# A Nanobody Against a Halobacterial Output Domain Protein

## The starting design and how it sits

The target is a Halobacterial output domain-containing protein from Natrarchaeobaculum sulfurireducens; the sequence shown may be one domain of it.

Target sequence: MVRTDHCCPPENTQVEFQTERKRSESMVQAIVRALSTTKGVPVTELDSLYESINTEAVNSLFGHAETRHTAICLEFTHQDHTVTVTQSGAIYVRSSDDEYG

The binder is a nanobody, a single antibody domain that reaches its partner mainly through three loops, CDR1 to CDR3.

Starting nanobody sequence: QVQLVESGGGLVQAGGSLRLSCAASGFTFKEIMERWYRQAPGKEREWVAAINLESGSTYYADSVKGRFTISRDNAKNTVYLQMNSLKPEDTAVYYCNVGSKLSKNVKLYYWGQGTQVTVSA

In silico complex, binder last:
């Protein structure tokens, strides 16, 4: 059985935390806030996020997608959590599972 | 510049057949999975079929097993969904979804704009 992505309405995916990017935040700021909330640590303890993703490239990618007809979704793993980021600004955080994150 | 071009939708009578295409171009990283989803008016989007582009393995939702077949033409970088024995309940907008692996820990998924399939009684 193939599992559905978080980028569509997931039927059986266990989400630990869900939020949306605020207009006052960059996408990276929203991701950091979501991880901080999920892990129960101050944002200052998430400096290693840059090891998981290129933050400037993330902001640029979603900016380009907004001016085109192609909708995108980004999924990345940071330590023991998987983060899904949608073009609408929704952010989902879940524990990484064995099936490929 | 990544592009997904869906085609093949249309109006068909019950019992008929259609073949949807998802032509992908502009990927700089390896495509790893292609999926079809559909959404009927007023309903949640639901998964229909998938093909693992690395292994060639195919997967189907129970509602379409035996009627739909997913396949890939590597030369054209195009994935097809052959839909046979169509029923009015198959009426929906069908979406192509392609995943690519940007790095070990990062995947990016692209959605097409959708193609309408209408099955009349």
């Amino acid at each position: 059985m193939v599992r559905t992505d978080h980028c569509c309405p997931p039927e059986n995916t266990q989400v630990e935390f869900q939020t949306e990017r605020k207009r006052s935040e960059s996408m990276v700021q929203a991701i950091v806030r979501a991880l901080s909330t999920t892990k129960g640590v101050p944002v200052t303890e998430l400096d290693s996020l840059y090891e998981s993703i290129n933050t400037e490239a993330v902001n640029s990618l979603f900016g380009h997608a907004e001016t085109r007809h192609t909708a995108i979704c980004l999924e990345f793993t940071h330590q023991d959590h998987t983060v899904t980021v949608t073009q609408s600004g929704a952010i989902y955080v879940r524990s990484s599972d064995d099936e490929y994150g | 510049q990544v592009q997904l071009v869906e085609s093949g939708g249309g109006l068909v009578q019950a019992g008929g057949s259609l073949r949807l295409s998802c032509a992908a171009s502009g990927f700089t990283f390896k495509e790893i999975m292609e999926r079809w989803y559909r959404q009927a008016p007023g309903k949640e989007r639901e998964w229909v079929a998938a093909i693992n582009l690395e292994s060639g393995s195919t997967y189907y939702a129970d509602s379409v097993k035996g009627r739909f077949t997913i396949s890939r033409d590597n030369a054209k970088n195009t994935v097809y969904l052959q839909m046979n024995s169509l029923k009015p309940e198959d009426t929906a907008v069908y979406y192509c979804n392609v995943g690519s692996k940007l790095s070990k820990n990062v995947k990016l998924y692209y959605w097409g704009q959708g193609t309408q399939v209408t099955v009349s009684a």

Residues are numbered sequentially along each chain, so the nanobody numbers follow no antibody scheme. The structures here are computed, and every effect on binding is a model's reasonable estimate, not a laboratory measurement.

In the starting model, the nanobody's CDR3 lies along a target strand running from Ala71 to Thr77. Binder residues Asn105, Lys107, Tyr109 and Trp111 form backbone-to-backbone hydrogen bonds with target residues Thr77, Glu75, Cys73 and Ala71. Between them, binder Val106 rests on Phe76, Leu108 on Leu61, Ile72 and Leu74, and Tyr110 on Thr70 and Ile72. Lys107 also forms a salt bridge with Glu75. Away from CDR3, binder residues Trp47, Ala50 and Tyr59 touch Thr4 and Val2 near the start of the target chain.

## CDR2 and the second half of CDR3

Q: The first variant combines the edits Y59P and L108N. In the starting design, Tyr59 in CDR2 touches target Val2, while Leu108 in CDR3 sits against Leu61, Ile72 and Leu74. What happens when both change?

A: Predicted binding is much weaker, and the starting design remains the working design. Neither new residue is placed reliably, so there are no new contacts to interpret. Asparagine's polar side chain probably suits the greasy surroundings of Leu108 poorly, but the pair does not show how much each edit contributes.

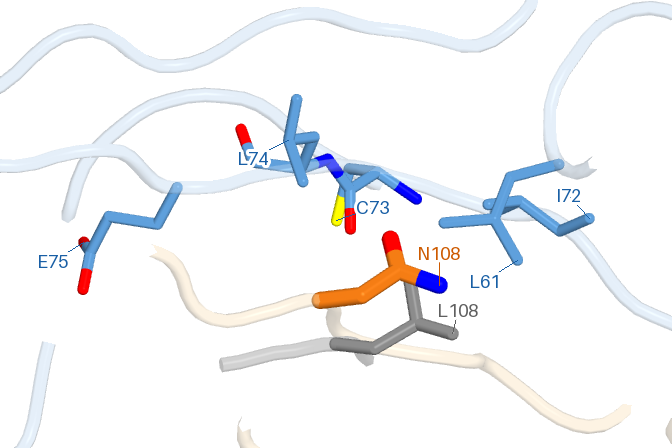
Close-up of L108N, with the old side chain gray, the new one orange, and target residues Leu61, Ile72, Cys73, Leu74 and Glu75 blue. Throughout, dashed lines are the polar contacts of just the one model drawn; the description keeps to bonds found in a majority of the models.

Q: Next come Y109R and Y110R. Tyr109 touches target Cys7, Cys73 and Glu75, with a backbone hydrogen bond to Cys73 and another hydrogen bond to Glu75. Tyr110 covers Thr70 and Ile72. Can two arginines take over?

A: The calculation disfavors the pair, and the working design is unchanged. The model does not settle on a dependable position for either arginine. A likely factor is the loss of two aromatic rings in exchange for flexible, charged chains, though the edits cannot be judged separately.

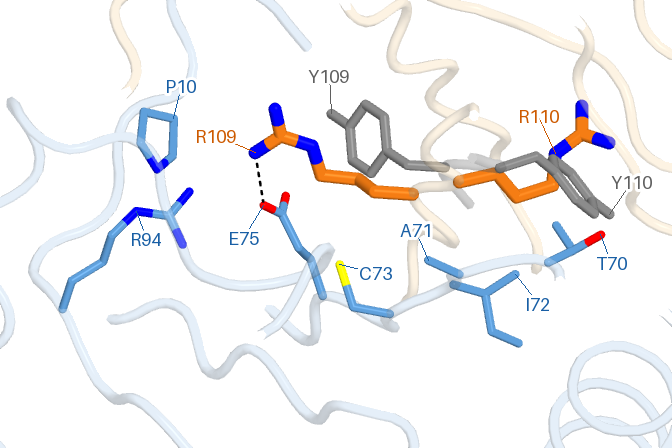
Close-up of Y109R and Y110R near target residues Pro10, Thr70, Ala71, Ile72, Cys73, Glu75 and Arg94.

## The first half of the CDR3 strand and its partner at 109

Q: This variant carries N105R and V106A. Asn105 pairs with target Thr77 through its backbone, and Val106 rests on Phe76. What do a larger, charged residue and a smaller, apolar one do here?

A: The modelled interaction gets stronger, so both edits are carried forward. Arg105 keeps the backbone bond to Thr77, and Ala106 touches Ile53 as well as Phe76. Elsewhere, binder Leu4 gains a backbone hydrogen bond to Thr70 and Leu102 meets Ile53, while Tyr109 loses its packing on Cys73 and Trp111 its packing on Ala71. Alanine's small size may help it fit between its apolar neighbors, but the credit belongs to the pair.

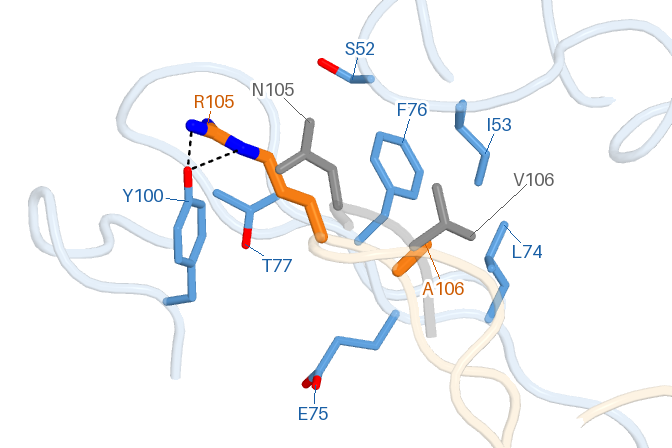
Close-up of N105R and V106A near target residues Ser52, Ile53, Leu74, Glu75, Phe76, Thr77 and Tyr100.

Q: Now R105F is joined by Y109P. Arg105 holds its backbone bond to target Thr77; Tyr109 touches Cys8 and Glu75, hydrogen-bonds to Glu75, and pairs with Cys73 through its backbone. Does the strand tolerate these edits?

A: The combination is predicted to be severely damaging, and the working design stays as it was. No trustworthy placement emerges for Phe105 or Pro109. Proline generally fits badly into a paired strand, which may well matter at 109, but the contribution of R105F remains unknown.

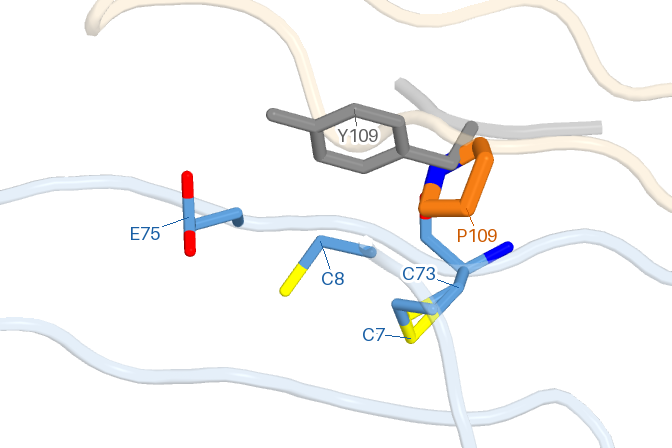
Close-up of Y109P, laid onto the earlier design's pose, near target residues Cys7, Cys8, Cys73 and Glu75.

Q: What if A106K is paired with Y109A? Ala106 sits against target Ile53 and Phe76, and Tyr109 has the same contacts with Cys8, Cys73 and Glu75 as before.

A: Predicted affinity falls sharply, and neither edit is kept. The new side chains have no confident location in the model. Alanine gives up tyrosine's ring and hydroxyl, while lysine brings a charge to an apolar spot; either change, or both, could plausibly be responsible.

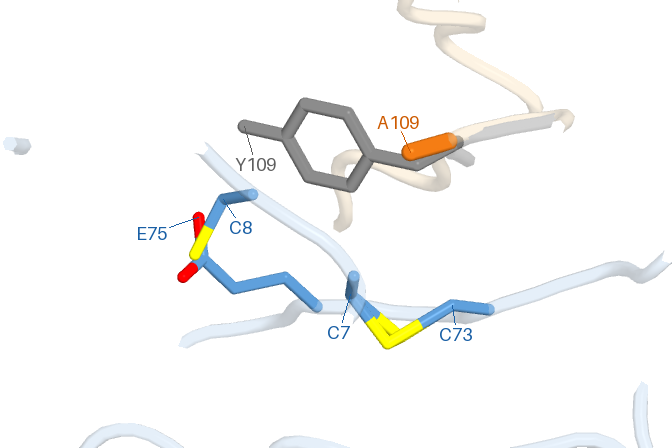
Close-up of Y109A, laid onto the earlier design's pose, near target residues Cys7, Cys8, Cys73 and Glu75.

## CDR3 from residue 102 to residue 109

Q: L102M is a single edit near the start of CDR3, where Leu102 touches target Ile53. Does exchanging one apolar side chain for another matter?

A: Yes: predicted binding is stronger, and Met102 joins the working design. It now packs on Ala57 and Leu61, and binder Gln113 gains a side-chain hydrogen bond to the backbone of His69. Methionine's longer, more flexible apolar chain probably adapts better to this surface. Because the edit is alone, the gain can be assigned to it.

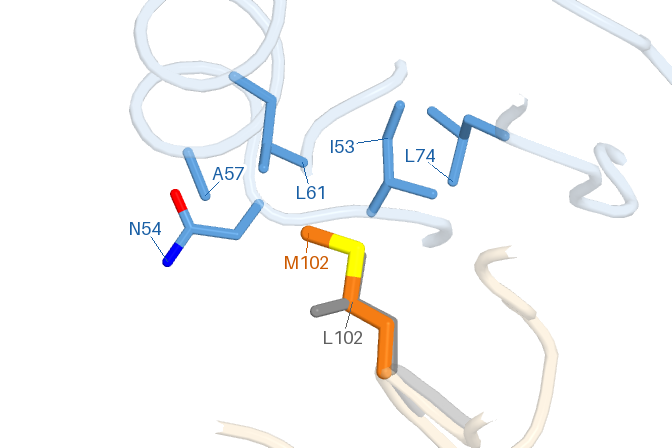
Close-up of L102M near target residues Ile53, Asn54, Ala57, Leu61 and Leu74.

Q: The next variant has R105G and Y109D. Arg105 contributes a backbone bond to target Thr77, while Tyr109 touches Cys8 and Glu75, hydrogen-bonds to Glu75 and pairs with Cys73. How do a glycine and an acid fare?

A: The calculation strongly disfavors them, so Arg105 and Tyr109 stay. Neither replacement can be located with confidence. Aspartate has no aromatic ring and would place a negative charge near the target's own Glu75, a plausible problem, although the glycine could also contribute.

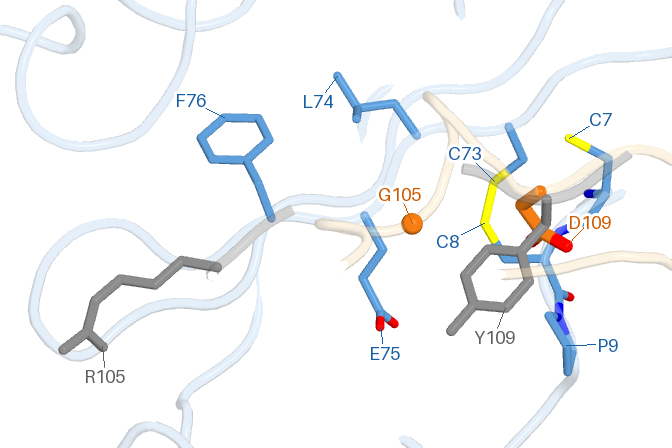
Close-up of Y109D and R105G, laid onto the earlier design's pose, near target residues Cys7, Cys8, Pro9, Cys73, Leu74, Glu75 and Phe76.

Q: S103G and R105E are tried together. Ser103 makes only slight contact with target Ser52, and Arg105 again pairs with Thr77 through its backbone. Is reversing the charge at 105 acceptable?

A: The modelled interaction gets weaker, and the working design is retained. Glu105 keeps the backbone bond to Thr77, but Gly103 has no stable contact and Ala106 no longer packs on Phe76. The charge reversal may contribute, yet the contacts show no charge pair that Arg105 has lost, so the cause stays open.

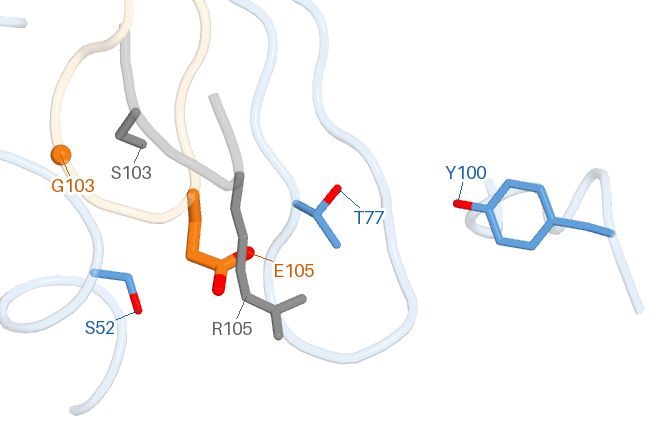
Close-up of R105E and S103G near target residues Ser52, Thr77 and Tyr100.

Q: Here R105T accompanies L108M. Arg105 has its backbone bond to target Thr77, and Leu108 packs on Leu61 and Leu74. Will methionine serve at 108 as another apolar residue?

A: Predicted binding is much weaker, and both edits are dropped. Thr105 still pairs with Thr77, and Met108 even touches more of the target: Leu61, Phe62, Ile72, Cys73 and Leu74. The contacts therefore do not explain the result, and the pair leaves the blame undivided.

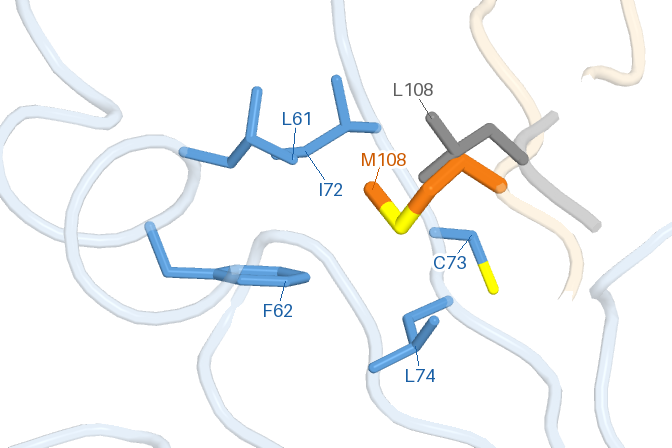
Close-up of L108M near target residues Leu61, Phe62, Ile72, Cys73 and Leu74.

Q: R105T appears again, now with M102L, which restores the original leucine at 102. Met102 packs on target Ala57 and Leu61, and Arg105 pairs with Thr77. Where does this leave the interface?

A: Predicted affinity falls, and Met102 and Arg105 remain. The binder shifts on the target. Leu102 only grazes Leu74, while Thr105 keeps its backbone bond and adds a side-chain hydrogen bond to the backbone of Ser52. Binder Glu44 gains a salt bridge with Arg3 and Trp111 packs on His6, but Gln113 loses its bond to His69. Leucine's poorer reach is a likely factor, in line with the single edit L102M, though R105T may add to the loss.

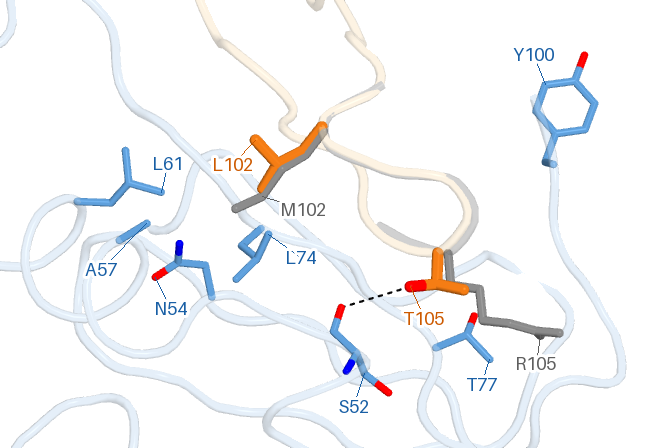
Close-up of R105T and M102L near target residues Ser52, Asn54, Ala57, Leu61, Leu74, Thr77 and Tyr100.

## CDR1 and its neighbors in CDR3

Q: K30R is a lone edit in CDR1. Lys30 has no steady contact with the target. Does the change register?

A: Hardly: predicted binding is about the same, and the working design keeps Lys30. Arg30 has no steady target contact either. Both residues are positively charged, so a near-neutral result is unsurprising.

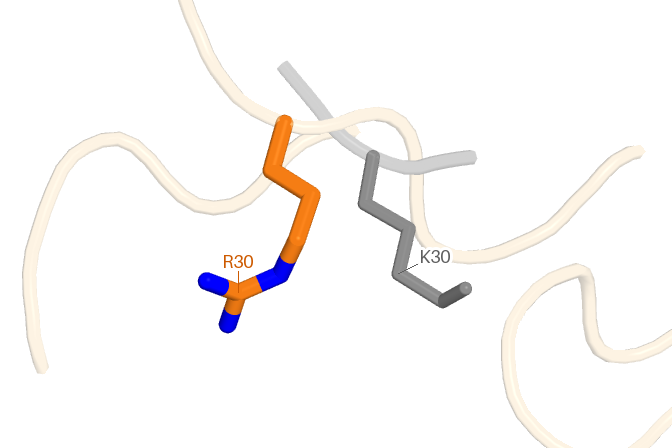
Close-up of K30R, where no target residue is close enough to be drawn.

Q: F29Y in CDR1 is combined with K107R in CDR3. Phe29 has no steady target contact, whereas Lys107 forms a backbone hydrogen bond with target Glu75. What might these conservative edits do?

A: The pair is predicted to be advantageous, and both edits enter the working design. Arg107 keeps the backbone bond to Glu75 and now packs on Tyr100; Tyr29 makes only light contact with Ala57. Tyr109 loses its packing on Glu75. Arginine's broad, charged end group often sits well against an aromatic ring, which may help here, but F29Y could share the credit.

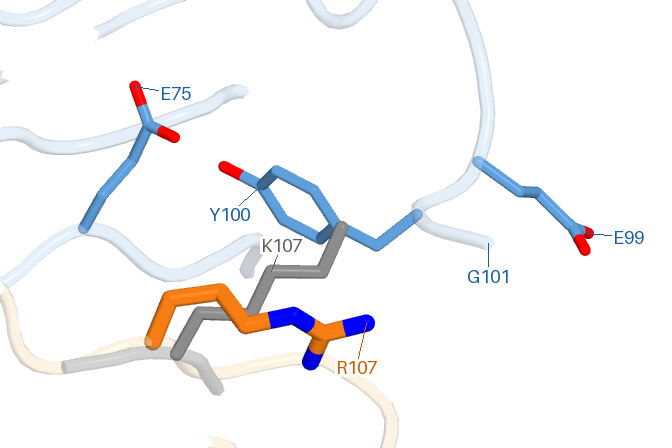
Close-up of K107R near target residues Glu75, Glu99, Tyr100 and Gly101.

Q: Y29F returns CDR1 to its original residue, and L108D comes with it. Tyr29 lightly touches target Ala57, while Leu108 packs on Leu61 and Leu74. What follows?

A: The calculation strongly disfavors this variant, so Tyr29 and Leu108 stay. Neither new residue is positioned with any certainty. Putting a charged aspartate among leucines is the likelier problem, though the variant does not isolate it.

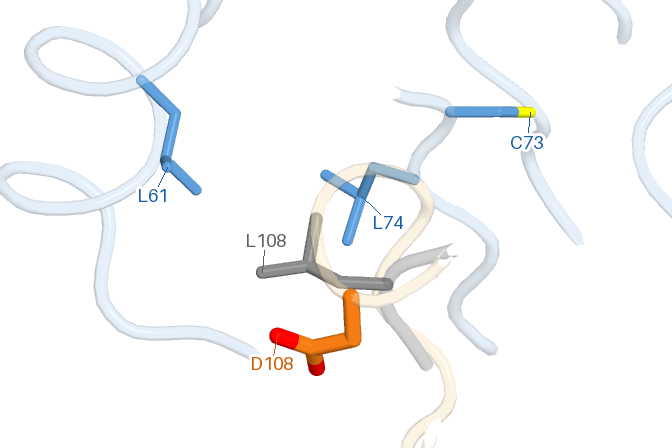
Close-up of L108D, laid onto the earlier design's pose, near target residues Leu61, Cys73 and Leu74.

## Position 109 and the residues around it

Q: M102V and Y109E arrive together. Met102 makes light contact with target Asn54, Ala57, Leu61 and Leu74; Tyr109 packs on Cys8 and pairs with Cys73 through its backbone. Can glutamate find a role at 109?

A: It finds contacts, but predicted binding is much weaker and the working design holds. Glu109 packs on His6 and Cys7, hydrogen-bonds through its side chain to the backbone of Cys7, and keeps the backbone bond to Cys73. Val102 has no steady contact, Arg107 leaves Tyr100, and the pose moves. Losing the aromatic ring probably hurts, with the shorter Val102 a possible second cause.

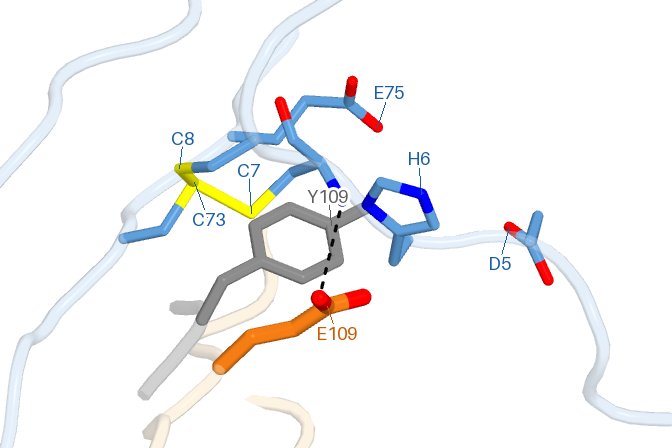
Close-up of Y109E near target residues Asp5, His6, Cys7, Cys8, Cys73 and Glu75.

Q: Consider N97V with Y110H. Asn97 has no steady target contact, and Tyr110 packs on target Thr70 and Ile72. Is tyrosine essential at 110?

A: Apparently not: the pair is predicted to be tolerated, with binding about unchanged, and the working design is kept as it is. His110 still packs on Thr70 and Ile72, while Val97 touches nothing steadily. Leu4 gains packing on Thr70 and Met102 on Leu61, but Arg107 loses Tyr100. Histidine is also aromatic, which may be why it can stand in.

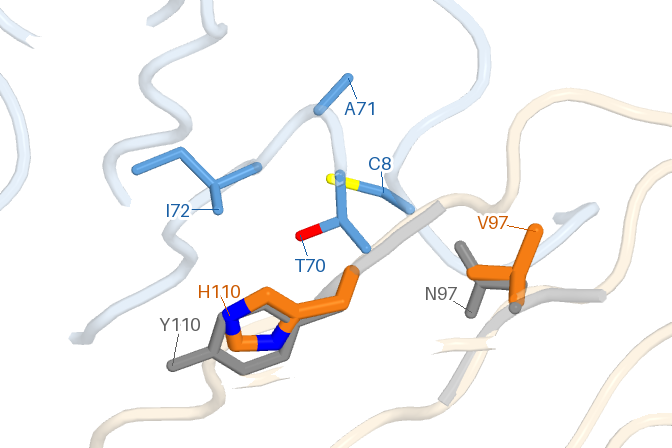
Close-up of Y110H and N97V near target residues Cys8, Thr70, Ala71 and Ile72.

Q: Y29S is combined with Y109F, which removes only a hydroxyl at 109. Tyr29 lightly touches target Ala57; Tyr109 packs on Cys8 and pairs with Cys73. Is the ring alone enough?

A: The modelled interaction gets much weaker, and neither edit is adopted. Phe109 packs on Cys8 and Glu75 and keeps its backbone bond, and Trp111 gains packing on Ala71, but Ser29 has no steady contact and the pose shifts. The lost hydroxyl may matter, yet the contacts do not settle it, and Y29S may share the blame.

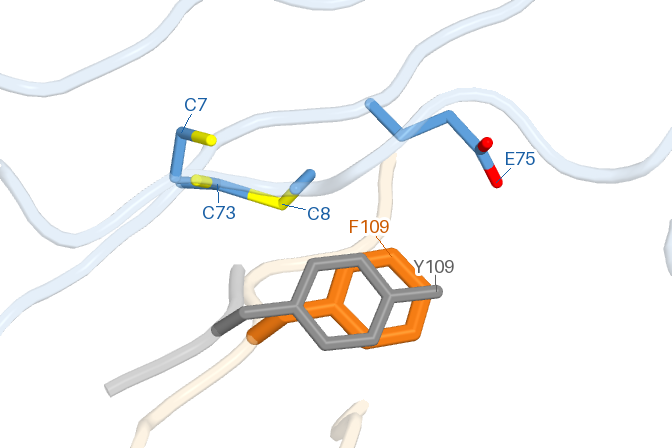
Close-up of Y109F near target residues Cys7, Cys8, Cys73 and Glu75.

Q: Y109M stands alone. Tyr109 packs on target Cys8 and has its backbone bond to Cys73. Can a flexible apolar side chain replace it?

A: Predicted affinity drops steeply, so Tyr109 stays. Met109 keeps the backbone bond to Cys73 but not the packing on Cys8; the pose shifts, and Leu4 packs on Thr70. Here the loss belongs to this one edit, probably because methionine lacks tyrosine's polar aromatic ring.

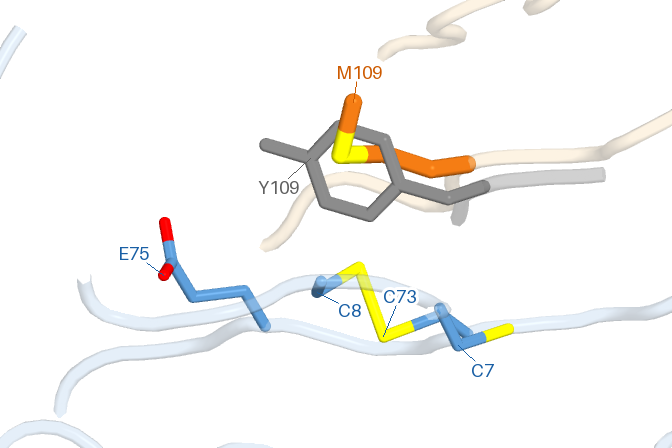
Close-up of Y109M near target residues Cys7, Cys8, Cys73 and Glu75.

## The final design

The best design carries F29Y, L102M, N105R, V106A and K107R. Its predicted binding is much stronger than that of the starting design, though the model is only moderately confident in the interface.

Final nanobody sequence: QVQLVESGGGLVQAGGSLRLSCAASGFTYKEIMERWYRQAPGKEREWVAAINLESGSTYYADSVKGRFTISRDNAKNTVYLQMNSLKPEDTAVYYCNVGSKMSKRARLYYWGQGTQVTVSA

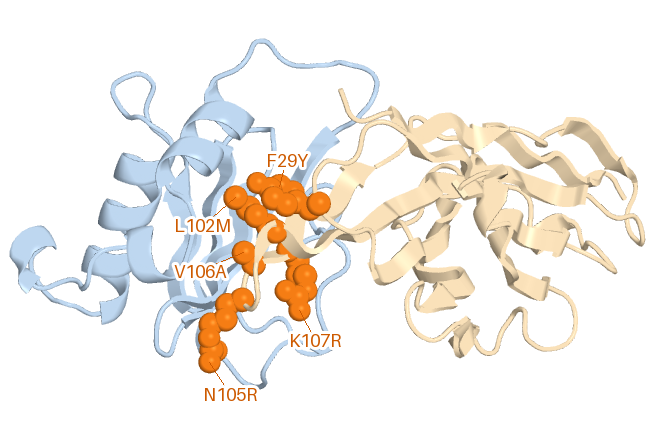
The whole final complex, with the target pale blue, the binder pale orange, and the side chains that differ from the start shown as orange spheres.

## What this target wants from a binder

The predictions favor a CDR3 that pairs with the target strand from Ala71 to Thr77, with binder residues 105, 107, 109 and 111 supplying backbone hydrogen bonds. That pairing is not sufficient: several variants keep it and are still predicted to bind less well.

Position 109 gives the clearest warning. Tyrosine is favored, and methionine alone is predicted to be very costly. Arginine, proline, alanine, aspartate, glutamate and phenylalanine also appear only in weakened variants, though always beside another edit. At 108, the predictions favor leucine against Leu61 and Leu74. Polar asparagine and charged aspartate look unsuitable, and even methionine belongs to a much weaker pair, so greasiness alone may not be enough.

At 102, methionine is favored over leucine, as a single edit shows; valine comes only in a weakened pair. A small alanine at 106 and arginines at 105 and 107 belong to the favored design, but each arrived with a partner, so their separate worth is uncertain. Phenylalanine, glycine, glutamate and threonine at 105 all occur in weaker variants, again never alone. At 110, an aromatic residue seems sufficient, since histidine is tolerated, while arginine came with a loss shared with 109.

CDR1 offers less guidance. Position 30 accepts either lysine or arginine, and Tyr29 touches the target only lightly. The predictions therefore favor keeping Tyr109 and Leu108, placing flexible apolar reach at 102, and avoiding charge or proline in the middle of the CDR3 strand unless a variant tested alone supports it.